Binder design against a rubrerythrin diiron-binding domain

The target is a rubrerythrin diiron-binding domain-containing protein from Thermotoga.

Target sequence: MSMFSAKELLNIAVRVEKEGEEFYRKIAERFTQPDIKEFFSYMSRQEAEHARTFEKIGEEVGAKEETYLDMEDTEEYLKSFVEGKFFPSPEVMERYLKEKSVEEAIDFSISVEKETIIFYYEILELLKNEKARSLVKGIIEQEKQHVVKLLRIKGMIT

Starting binder sequence: GDEEAERLIRAAADLVFILLIMLDEGVPGDDVVEERESSFEELVEEFGREPNASDRARRRFAFLRAIFAKAIRRYEARQ

Co-folded model of the target and the binder:
Amino acid sequence: MSMFSAKELLNIAVRVEKEGEEFYRKIAERFTQPDIKEFFSYMSRQEAEHARTFEKIGEEVGAKEETYLDMEDTEEYLKSFVEGKFFPSPEVMERYLKEKSVEEAIDFSISVEKETIIFYYEILELLKNEKARSLVKGIIEQEKQHVVKLLRIKGMIT
Amino acid sequence: GDEEAERLIRAAADLVFILLIMLDEGVPGDDVVEERESSFEELVEEFGREPNASDRARRRFAFLRAIFAKAIRRYEARQ
């Protein structure tokens, strides 16, 4: 039987958000167009705020709140979160951003945002603390808005 | 190859994402859910025909499949 504490899941979320902060900062650096550059800079700052929020949630739930994932239904899921990263390493990310068009970078961003939202819905389902649940719901709504905004920018450049 | 596995993973994520949004916002639609189930089953079949998918790709797809199944159960419980 494998168990993940709520704190462990929240630590993964913090890492995802910090990787997202760096990713969006790197994308912003590729643009000279002020509006697009500022949009991605804003996205980077929001990811940084989410990382801090997940840190606070992790402190609040602590080691006292135990959560069990349904290992029989999600063992492959757990391996994916423990072993995998949502974003490439910094070195791979730099190569990716040099080799890919703006549209491809936006498509990748949308894909990662959707997978992140899916993961955060799982965190939400497992959390018991109502204050923590409210904070995660807020982050999910902001991540949904990220998808909407990315789709708008994609439409503007195609 | 991993390019095709990635395409299938993105398609699966789209279906899961939409279903979760519909459930969260309380927008039921038996026809829409059934259509999404059929589409996801097609993706499962297609992914099963990717013998060169990496271990990471297989784990990501398995995750999405498990979440999709759970979301369907939640929808059925609301009915």
């Amino acid at each position: 039987m494998s168990m993940f504490s709520a704190k462990e899941l929240l630590n993964i979320a913090v890492r995802v958000e910090k990787e997202g902060e760096e990713f969006y900062r790197k994308i912003a650096e590729r643009f000279t167009q002020p509006d697009i550059k500022e949009f991605f800079s804003y996205m980077s700052r929001q990811e940084a705020e989410h990382a801090r929020t997940f840190e606070k949630i992790g402190e609040e739930v602590g080691a006292k709140e135990e959560t069990y994932l349904d290992m029989e239904d999600t063992e492959e899921y757990l391996k994916s979160f423990v072993e995998g990263k949502f974003f490439p390493s910094p070195e791979v990310m730099e190569r990716y951003l040099k080799e890919k068009s703006v549209e491809e970078a936006i498509d990748f961003s949308i894909s990662v945002e959707k997978e992140t939202i899916i993961f955060y819905y799982e965190i939400l389902e497992l959390l018991k603390n109502e204050k923590a649940r409210s904070l995660v719901k807020g982050i999910i709504e902001q991540e949904k808005q990220h998808v909407v905004k990315l789709l708008r920018i994609k439409g503007m450049i195609t | 190859g991993d390019e095709e596995a990635e395409r299938l993973i993105r398609a699966a994520a789209d279906l899961v994402f939409i279903l979760l949004i519909m459930l969260d916002e309380g927008v039921p639609g038996d026809d829409v859910v059934e259509e999404r189930e059929s589409s996801f089953e097609e993706l499962v079949e297609e992914f099963g025909r990717e013998p060169n998918a990496s271990d990471r790709a297989r784990r990501r797809f398995a995750f999405l499949r498990a979440i999709f199944a759970k979301a369907i159960r939640r929808y059925e419980a609301r009915q």

Every structure here is a computed model, and every effect on binding is predicted from those models rather than measured.

Trial 1. Predicted affinity for F17P with R74A: severely compromised relative to the starting design, which remains the parent. In the parent, Phe17 on binder helix 1 lies against target Lys114, Ile117 and Ile118, while Arg74 on helix 3 only grazes target Glu125. The variant cannot be placed reliably on the target. Proline removes an aromatic surface and tends to disrupt a helix, a plausible cause, although the edits are not separated.

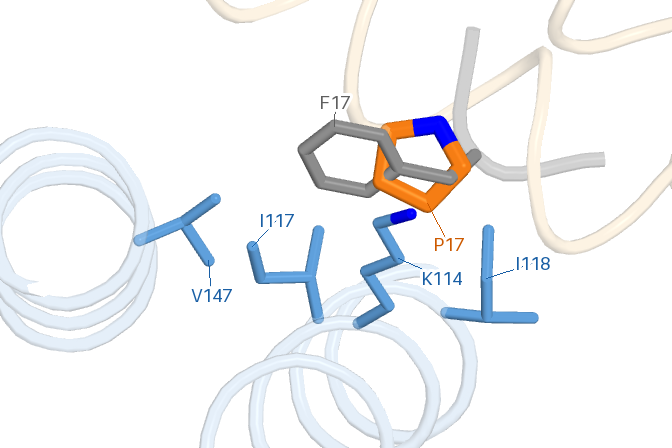
Close-up of F17P, with the old side chain gray, the new one orange, and target Lys114, Ile117, Ile118 and Val147 blue. Throughout, dashed lines are the polar contacts of just the one model drawn; the text goes by what most predictions agree on, which may be fewer bonds.

Trial 2. Swap in A62G and L64A, both on helix 3, and the design ends up a weaker predicted binder. Binder position 62 has no stable partner before or after. Binder Leu64 rests on target Ile118, a contact alanine does not keep, and the salt bridge from binder Lys70 to target Glu125 also disappears. Lost nonpolar contact and the flexibility of glycine may both contribute.

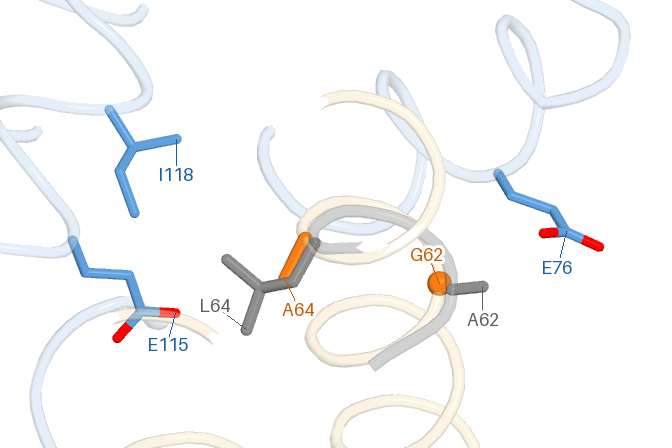
L64A and A62G, with target Glu76, Glu115 and Ile118.

Trial 3. L64D with K70S, compared with the parent, produces looser predicted binding. Binder position 64 gives up target Ile118 and brings a negative charge near target Glu115. Binder Lys70 had paired with target Glu122 and Glu125, whereas serine scarcely reaches Glu122. Both edits seem ill suited to this acidic surface. Elsewhere, binder Arg74 settles against target Glu125, and binder Arg56 loses its hydrogen bond to the target backbone.

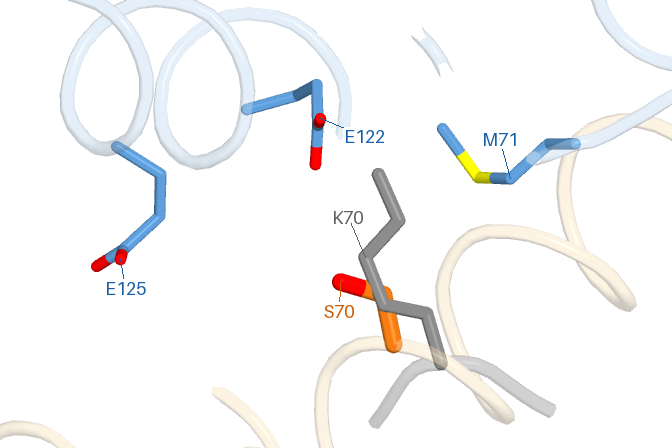
K70S, with target Met71, Glu122 and Glu125.

Trial 4. What E25L and R60K do together is sharply reduce predicted binding. Glu25 on binder helix 1 only brushes target Lys144, and leucine finds no lasting contact. On helix 3, binder Lys60 lies against target Glu115 and preserves the salt bridge that arginine made. These modest contact changes do not explain so large a loss.

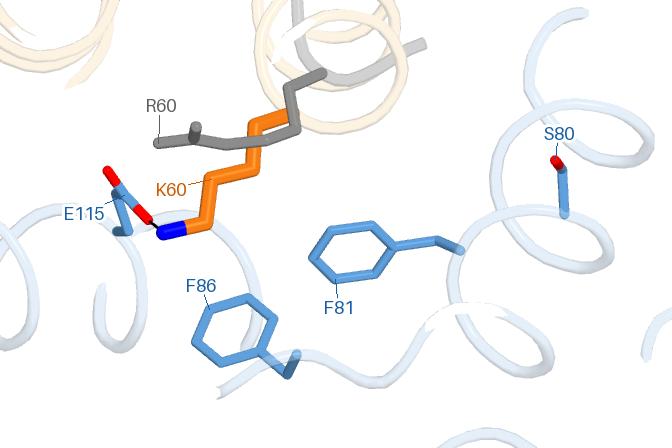
R60K, with target Ser80, Phe81, Phe86 and Glu115.

Trial 5. The L20F and F63Y edits compromise predicted affinity for the target. Binder Phe20 covers target Ile118 and Tyr121 as leucine did, but neighbouring binder Ile21 loses touch with Tyr121. Binder Tyr63 keeps target Tyr77 while exchanging Ile118 for Thr74, and binder Arg59 gains contact with target Glu76. The larger side chains may disturb the fit around the nonpolar patch.

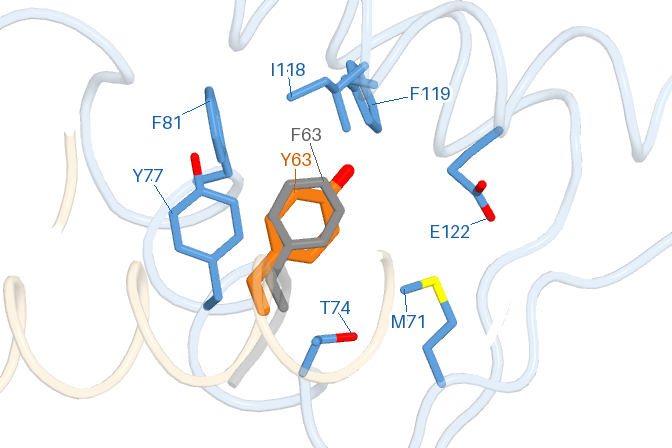
F63Y, with target residues including Thr74, Tyr77 and Ile118.

Trial 6. Checked in silico, D24N with R60K looks like a downgrade. Binder Asp24 forms a hydrogen bond with target Tyr121 and a salt bridge with Lys144, though it sits near the target's acidic Glu141. Asparagine escapes that repulsion and still touches Tyr121, but loses both bonds. Binder Glu25 takes over the salt bridge and the repulsion, and binder Arg56 gains a hydrogen bond to the backbone of target Phe86. Binder Lys60 again pairs with target Glu115. Two losses sharing R60K cast suspicion on it without isolating it.

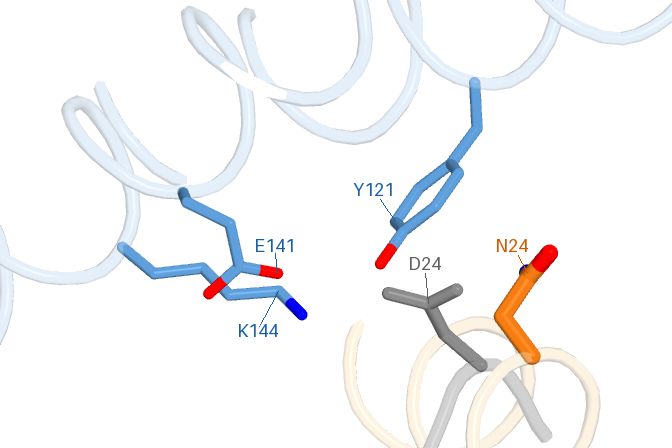
D24N, with target Tyr121, Glu141 and Lys144.

Trial 7. Predicted affinity for R10K with R59Y: greatly compromised. In the parent, Arg10 on helix 1 touches target Ser111, and Arg59 on helix 3 lies against target Ser80 and pairs with Glu83. Tyrosine cannot supply that charge, which may matter, but the modelled complex is too uncertain to show what either new side chain does.

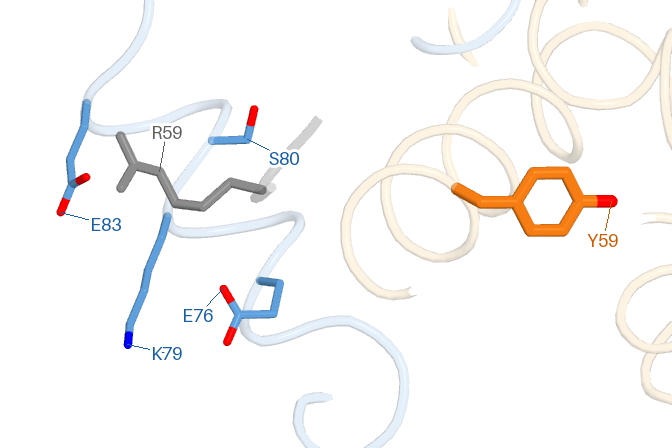
R59Y, with the variant laid onto the parent's pose, beside target Glu76, Lys79, Ser80 and Glu83.

Trial 8. Swap in F63L and I67K and the binder ends up weaker in the prediction. Binder Leu63 touches target Glu76 and Tyr77 but no longer reaches Ile118. Binder Lys67 turns isoleucine's contact with target Glu122 into a salt bridge and also meets Tyr77. Binder Glu25 pairs with target Lys144 while approaching the like-charged Glu141. The added ion pairs apparently do not repay the altered packing of helix 3.

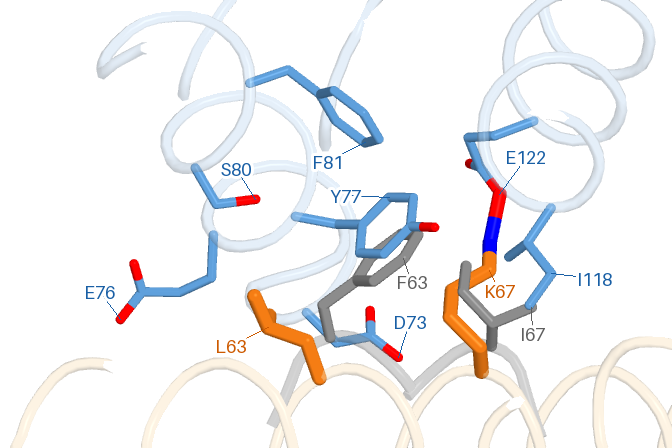
F63L and I67K, with target residues including Glu76, Tyr77, Ile118 and Glu122.

Trial 9. F17S with L20E, compared with the parent, produces far looser predicted binding. Binder Ser17 retains target Ile118 but lets go of Lys114 and Ile117. Binder Glu20 stays on target Tyr121, leaves Ile118 and carries its charge close to Glu122. Binder Ile21 also loses target Tyr121. New contacts from binder Glu25 and Arg59 do not compensate, suggesting that this face of helix 1 needs substantial nonpolar side chains.

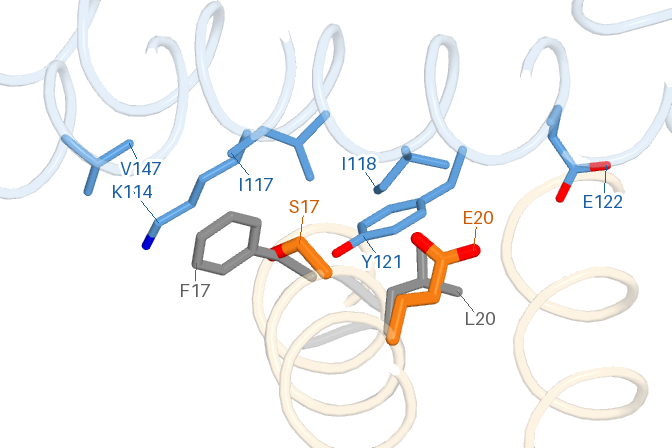
F17S and L20E, with target residues including Lys114, Ile117, Ile118, Tyr121 and Glu122.

Trial 10. What R56Y and I67A do together is boost predicted binding, and this variant becomes the parent. Binder Arg56 offered a hydrogen bond to the backbone of target Lys85. Tyrosine bonds instead to the backbone of target Phe86 and nestles against Phe87, Pro88 and Phe108. Binder Ala67 surrenders target Glu122 and only skims Ile118. Binder Glu6 and Phe63 gain target Phe108 and Glu115, respectively, while binder Lys70 settles against target Glu122 and loses its bridge to Glu125. Tyrosine seems the likelier source of the gain, since it combines a hydrogen bond with a ring suited to this aromatic loop, but neither edit is tested alone.

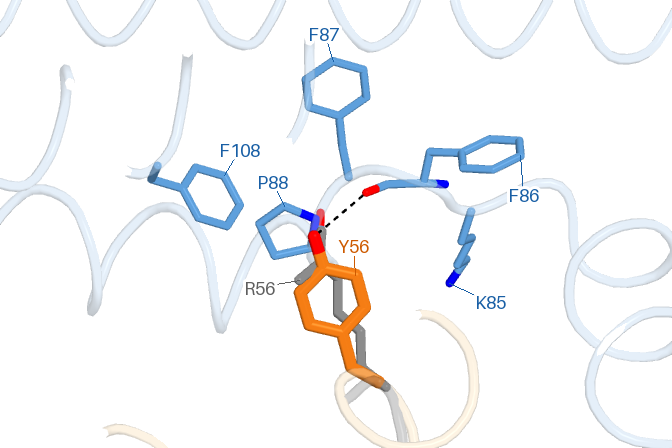
R56Y, with the old binder laid onto the new pose, beside target Lys85, Phe86, Phe87, Pro88 and Phe108.

Trial 11. The F63R and A66L edits boost predicted affinity for the target, and both pass into the new parent. Before these edits, binder Phe63 touches target Tyr77, Phe86, Glu115, Ile118 and Phe119. Arginine lies among target Tyr77, Phe81 and Phe86 and forms a hydrogen bond with Ser80. Binder Leu66 keeps alanine's contacts with target Asp73 and Tyr77 and extends to Glu76. Arginine's flat, hydrogen-bonding tip may suit this mixed aromatic and polar site, and leucine may fill spare room. Further contacts appear from binder Arg10, Phe17 and Lys70 to target Asp107, Ile118 and Thr74, respectively.

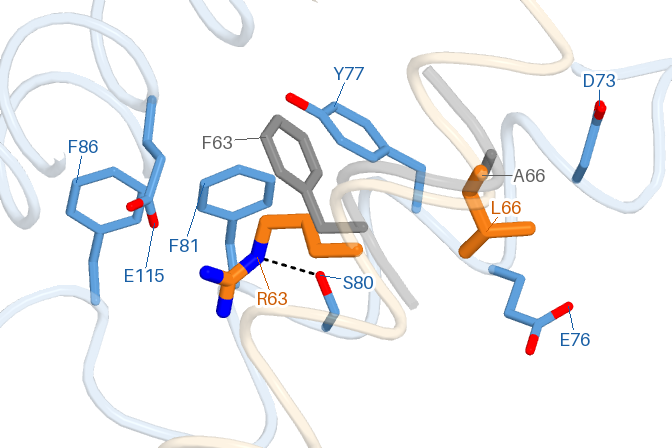
F63R and A66L, with target residues including Glu76, Tyr77, Ser80, Phe81 and Phe86.

Trial 12. Checked in silico, R10Y with D24A looks like a wash, and the parent is kept. Binder Tyr10 still touches target Asp107 and Ser111, trading arginine's salt bridge with Asp107 for contact with target Phe108, which binder Glu6 releases. Binder Asp24 merely rests on target Tyr121 in this parent, and alanine does likewise. The small gains and losses plausibly cancel.

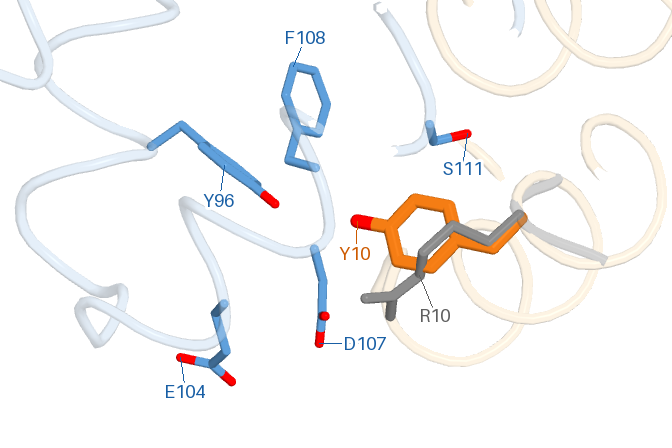
R10Y, with target residues including Asp107, Phe108 and Ser111.

Trial 13. Predicted affinity for R10Y with A13T: essentially unaltered, so neither is carried forward. Binder Tyr10 again holds target Asp107 and Ser111 without the salt bridge, and binder Glu6 again leaves target Phe108. Ala13 on binder helix 1 makes only glancing contacts, whereas threonine leans on target Lys114. Both positions appear to tolerate these replacements.

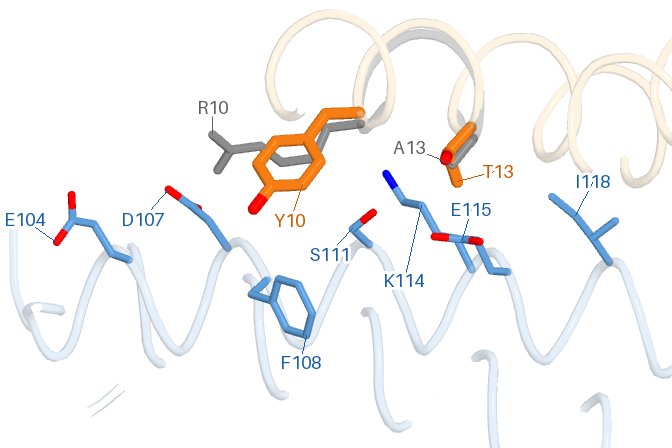
R10Y and A13T, with target residues including Asp107, Ser111 and Lys114.

Trial 14. Swap in I9F and L66V and the design ends up a weaker predicted binder. Phe9 on binder helix 1 makes fuller contact with target Glu115 than isoleucine did, while binder Val66 keeps target Asp73 and Tyr77 but loses Glu76. Some contacts form elsewhere, but binder Arg10 loses its salt bridge, and binder Tyr56 and Arg60 no longer rest on target Phe86 and Phe108, respectively. Valine's shorter reach, its lower helix propensity or a shift caused by the new ring could be responsible.

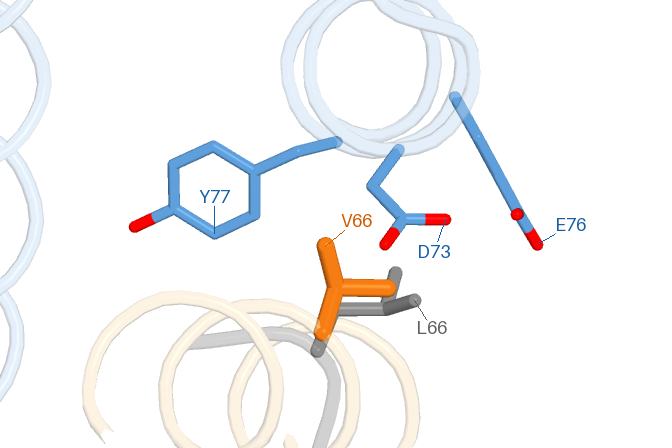
L66V, with target Asp73, Glu76 and Tyr77.

Trial 15. I9T with R10Y produces predicted binding about equivalent to that of the parent, which stays in place. Binder Thr9, like isoleucine, hardly meets target Ser111 and Glu115. Binder Tyr10 exchanges the salt bridge with target Asp107 for contact with Phe108, amid small shifts elsewhere. Three neutral results containing R10Y suggest that this bridge is dispensable when tyrosine takes arginine's place.

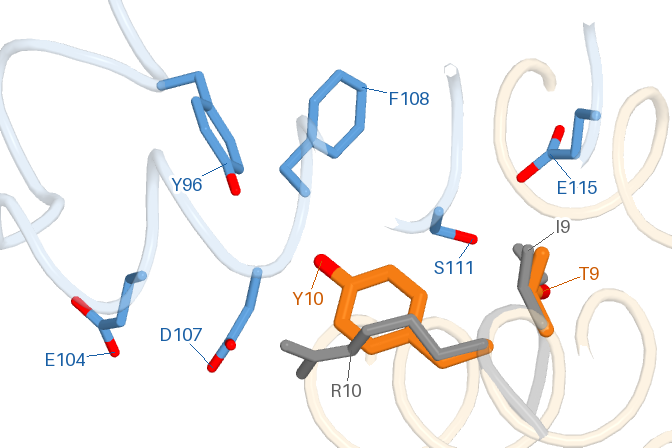
R10Y and I9T, with target residues including Asp107, Phe108, Ser111 and Glu115.

Trial 16. What R60W and R63E do is greatly reduce predicted binding. In this parent, binder Arg60 touches target Phe108, donates a hydrogen bond to Ser111 and pairs with Glu115; tryptophan only lies against Glu115. Binder Glu63 abandons the target's aromatic cluster and Ser80, just grazing Lys85. Binder Arg10 and Phe17 lose interactions too. Removing two positive charges and adding a negative one probably compounds these losses on an acidic target surface.

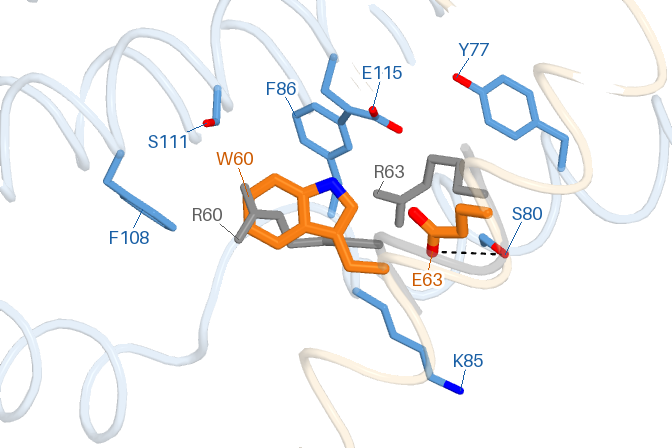
R63E and R60W, with target residues including Tyr77, Ser80, Lys85, Phe108 and Glu115.

Trial 17. The R63W and R73M edits severely compromise predicted affinity. Binder Trp63 spreads over target Phe81, Phe86, Glu115, Ile118 and Phe119, but loses Tyr77 and the hydrogen bond to Ser80. Arg73 on binder helix 3 had touched target Met71 and formed a salt bridge with Asp73; methionine holds neither. Binder Asp24 regains its polar bonds, while binder Arg60, Leu66 and Lys70 each lose contact. Broad nonpolar coverage seems a poor substitute for the two arginines.

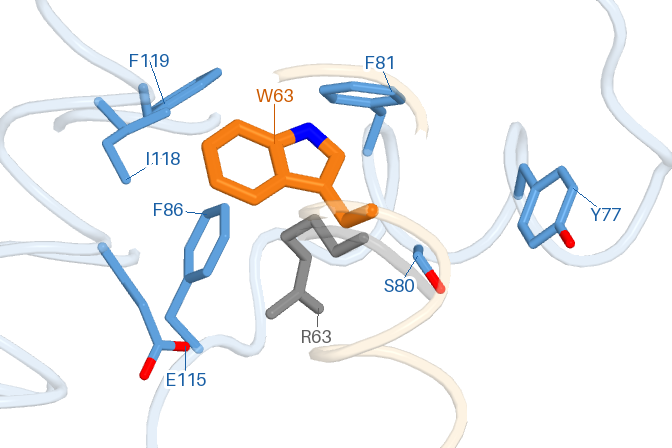
R63W, with target residues including Tyr77, Ser80, Phe81, Phe86 and Phe119.

Trial 18. Checked in silico, R63Y with R73V looks like a downgrade. Binder Tyr63 touches target Tyr77 and Ile118, giving up Phe81, Phe86 and the bond to Ser80. Binder Val73 loses target Met71 and Asp73. Although binder Asp24 recovers its polar bonds, binder Tyr56 and Arg60 both come away from target Phe108. The result again points to the arginines at binder positions 63 and 73, without showing which matters more.

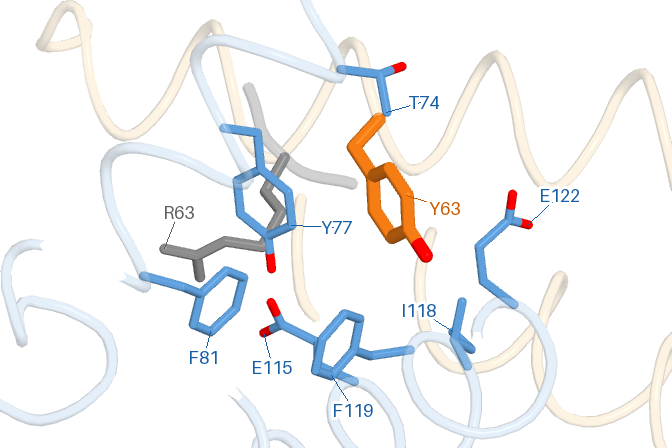
R63Y, with target residues including Tyr77, Phe81 and Ile118.

Trial 19. Predicted affinity for L66H with R74E: compromised. Binder His66 forms a hydrogen bond with target Tyr77 and touches Met71, but leaves Asp73 and Glu76. Binder Arg74 pairs with target Glu125 in this parent, and glutamate finds no stable partner. Binder Arg59 gains a bridge to target Glu83, while binder Arg63 loses target Phe81 and its hydrogen bond to Ser80. Either the charge reversal or the rearrangement near histidine could account for the decline.

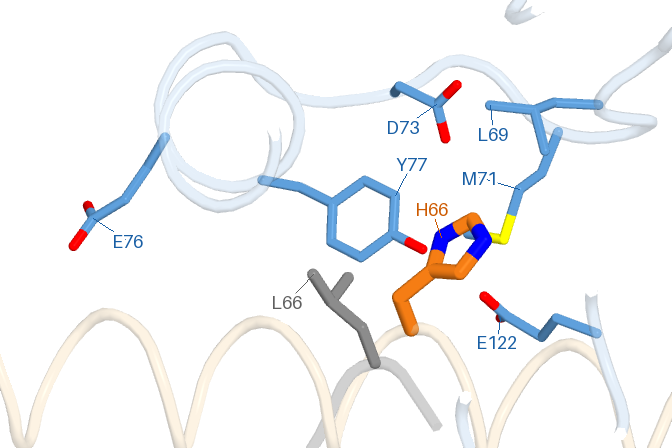
L66H, with target residues including Met71, Asp73, Glu76 and Tyr77.

The best design is the parent established in trial 11, carrying R56Y, F63R, A66L and I67A. It is predicted to bind far better than the starting design, and its interface is modelled with confidence.

Final binder sequence: GDEEAERLIRAAADLVFILLIMLDEGVPGDDVVEERESSFEELVEEFGREPNASDYARRRFARLRLAFAKAIRRYEARQ

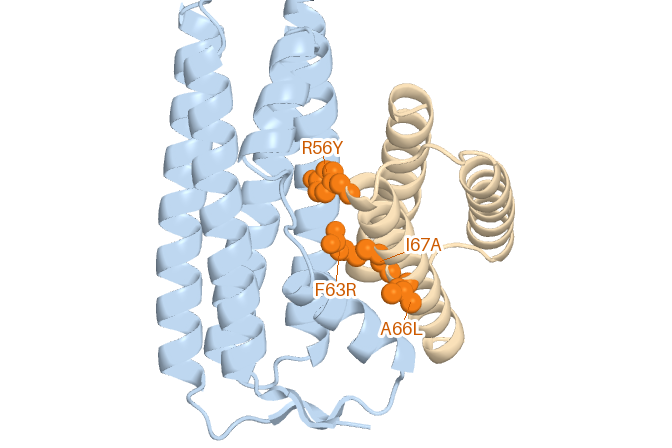
The whole final complex, with the target pale blue, the binder pale orange and the side chains that differ from the start as orange spheres.

The predictions favor a binder that meets this target with two chemically different helices. On helix 1, they favor nonpolar side chains, with binder Val16, Phe17 and Leu20 covering the patch formed by target Ile117, Ile118 and Tyr121, and binder Asp14 pairing with target Lys114 alongside. Binder positions 9, 10, 13 and 24 each accept some substitution, though none yields a predicted gain.

On helix 3, they favor tyrosine at 56 against the target loop from Phe86 to Pro88, arginine at 63 among target Tyr77, Ser80, Phe81 and Phe86, and leucine at 66 beside target Glu76 and Tyr77. Alanine suffices at binder position 67. Binder Arg60, Lys70, Arg73 and Arg74 supply positive partners for target Glu115, Glu122, Asp73 and Glu125, respectively.

Because the edits come in pairs, these individual preferences remain inferences. With that caution, the predictions favor avoiding proline or polar residues in the nonpolar centre of helix 1, acidic residues facing the target's glutamates, and smaller side chains in place of binder Leu64. They also favor keeping the helix 3 arginines at 60, 63 and 73, even when a replacement preserves a salt bridge or offers a larger nonpolar surface.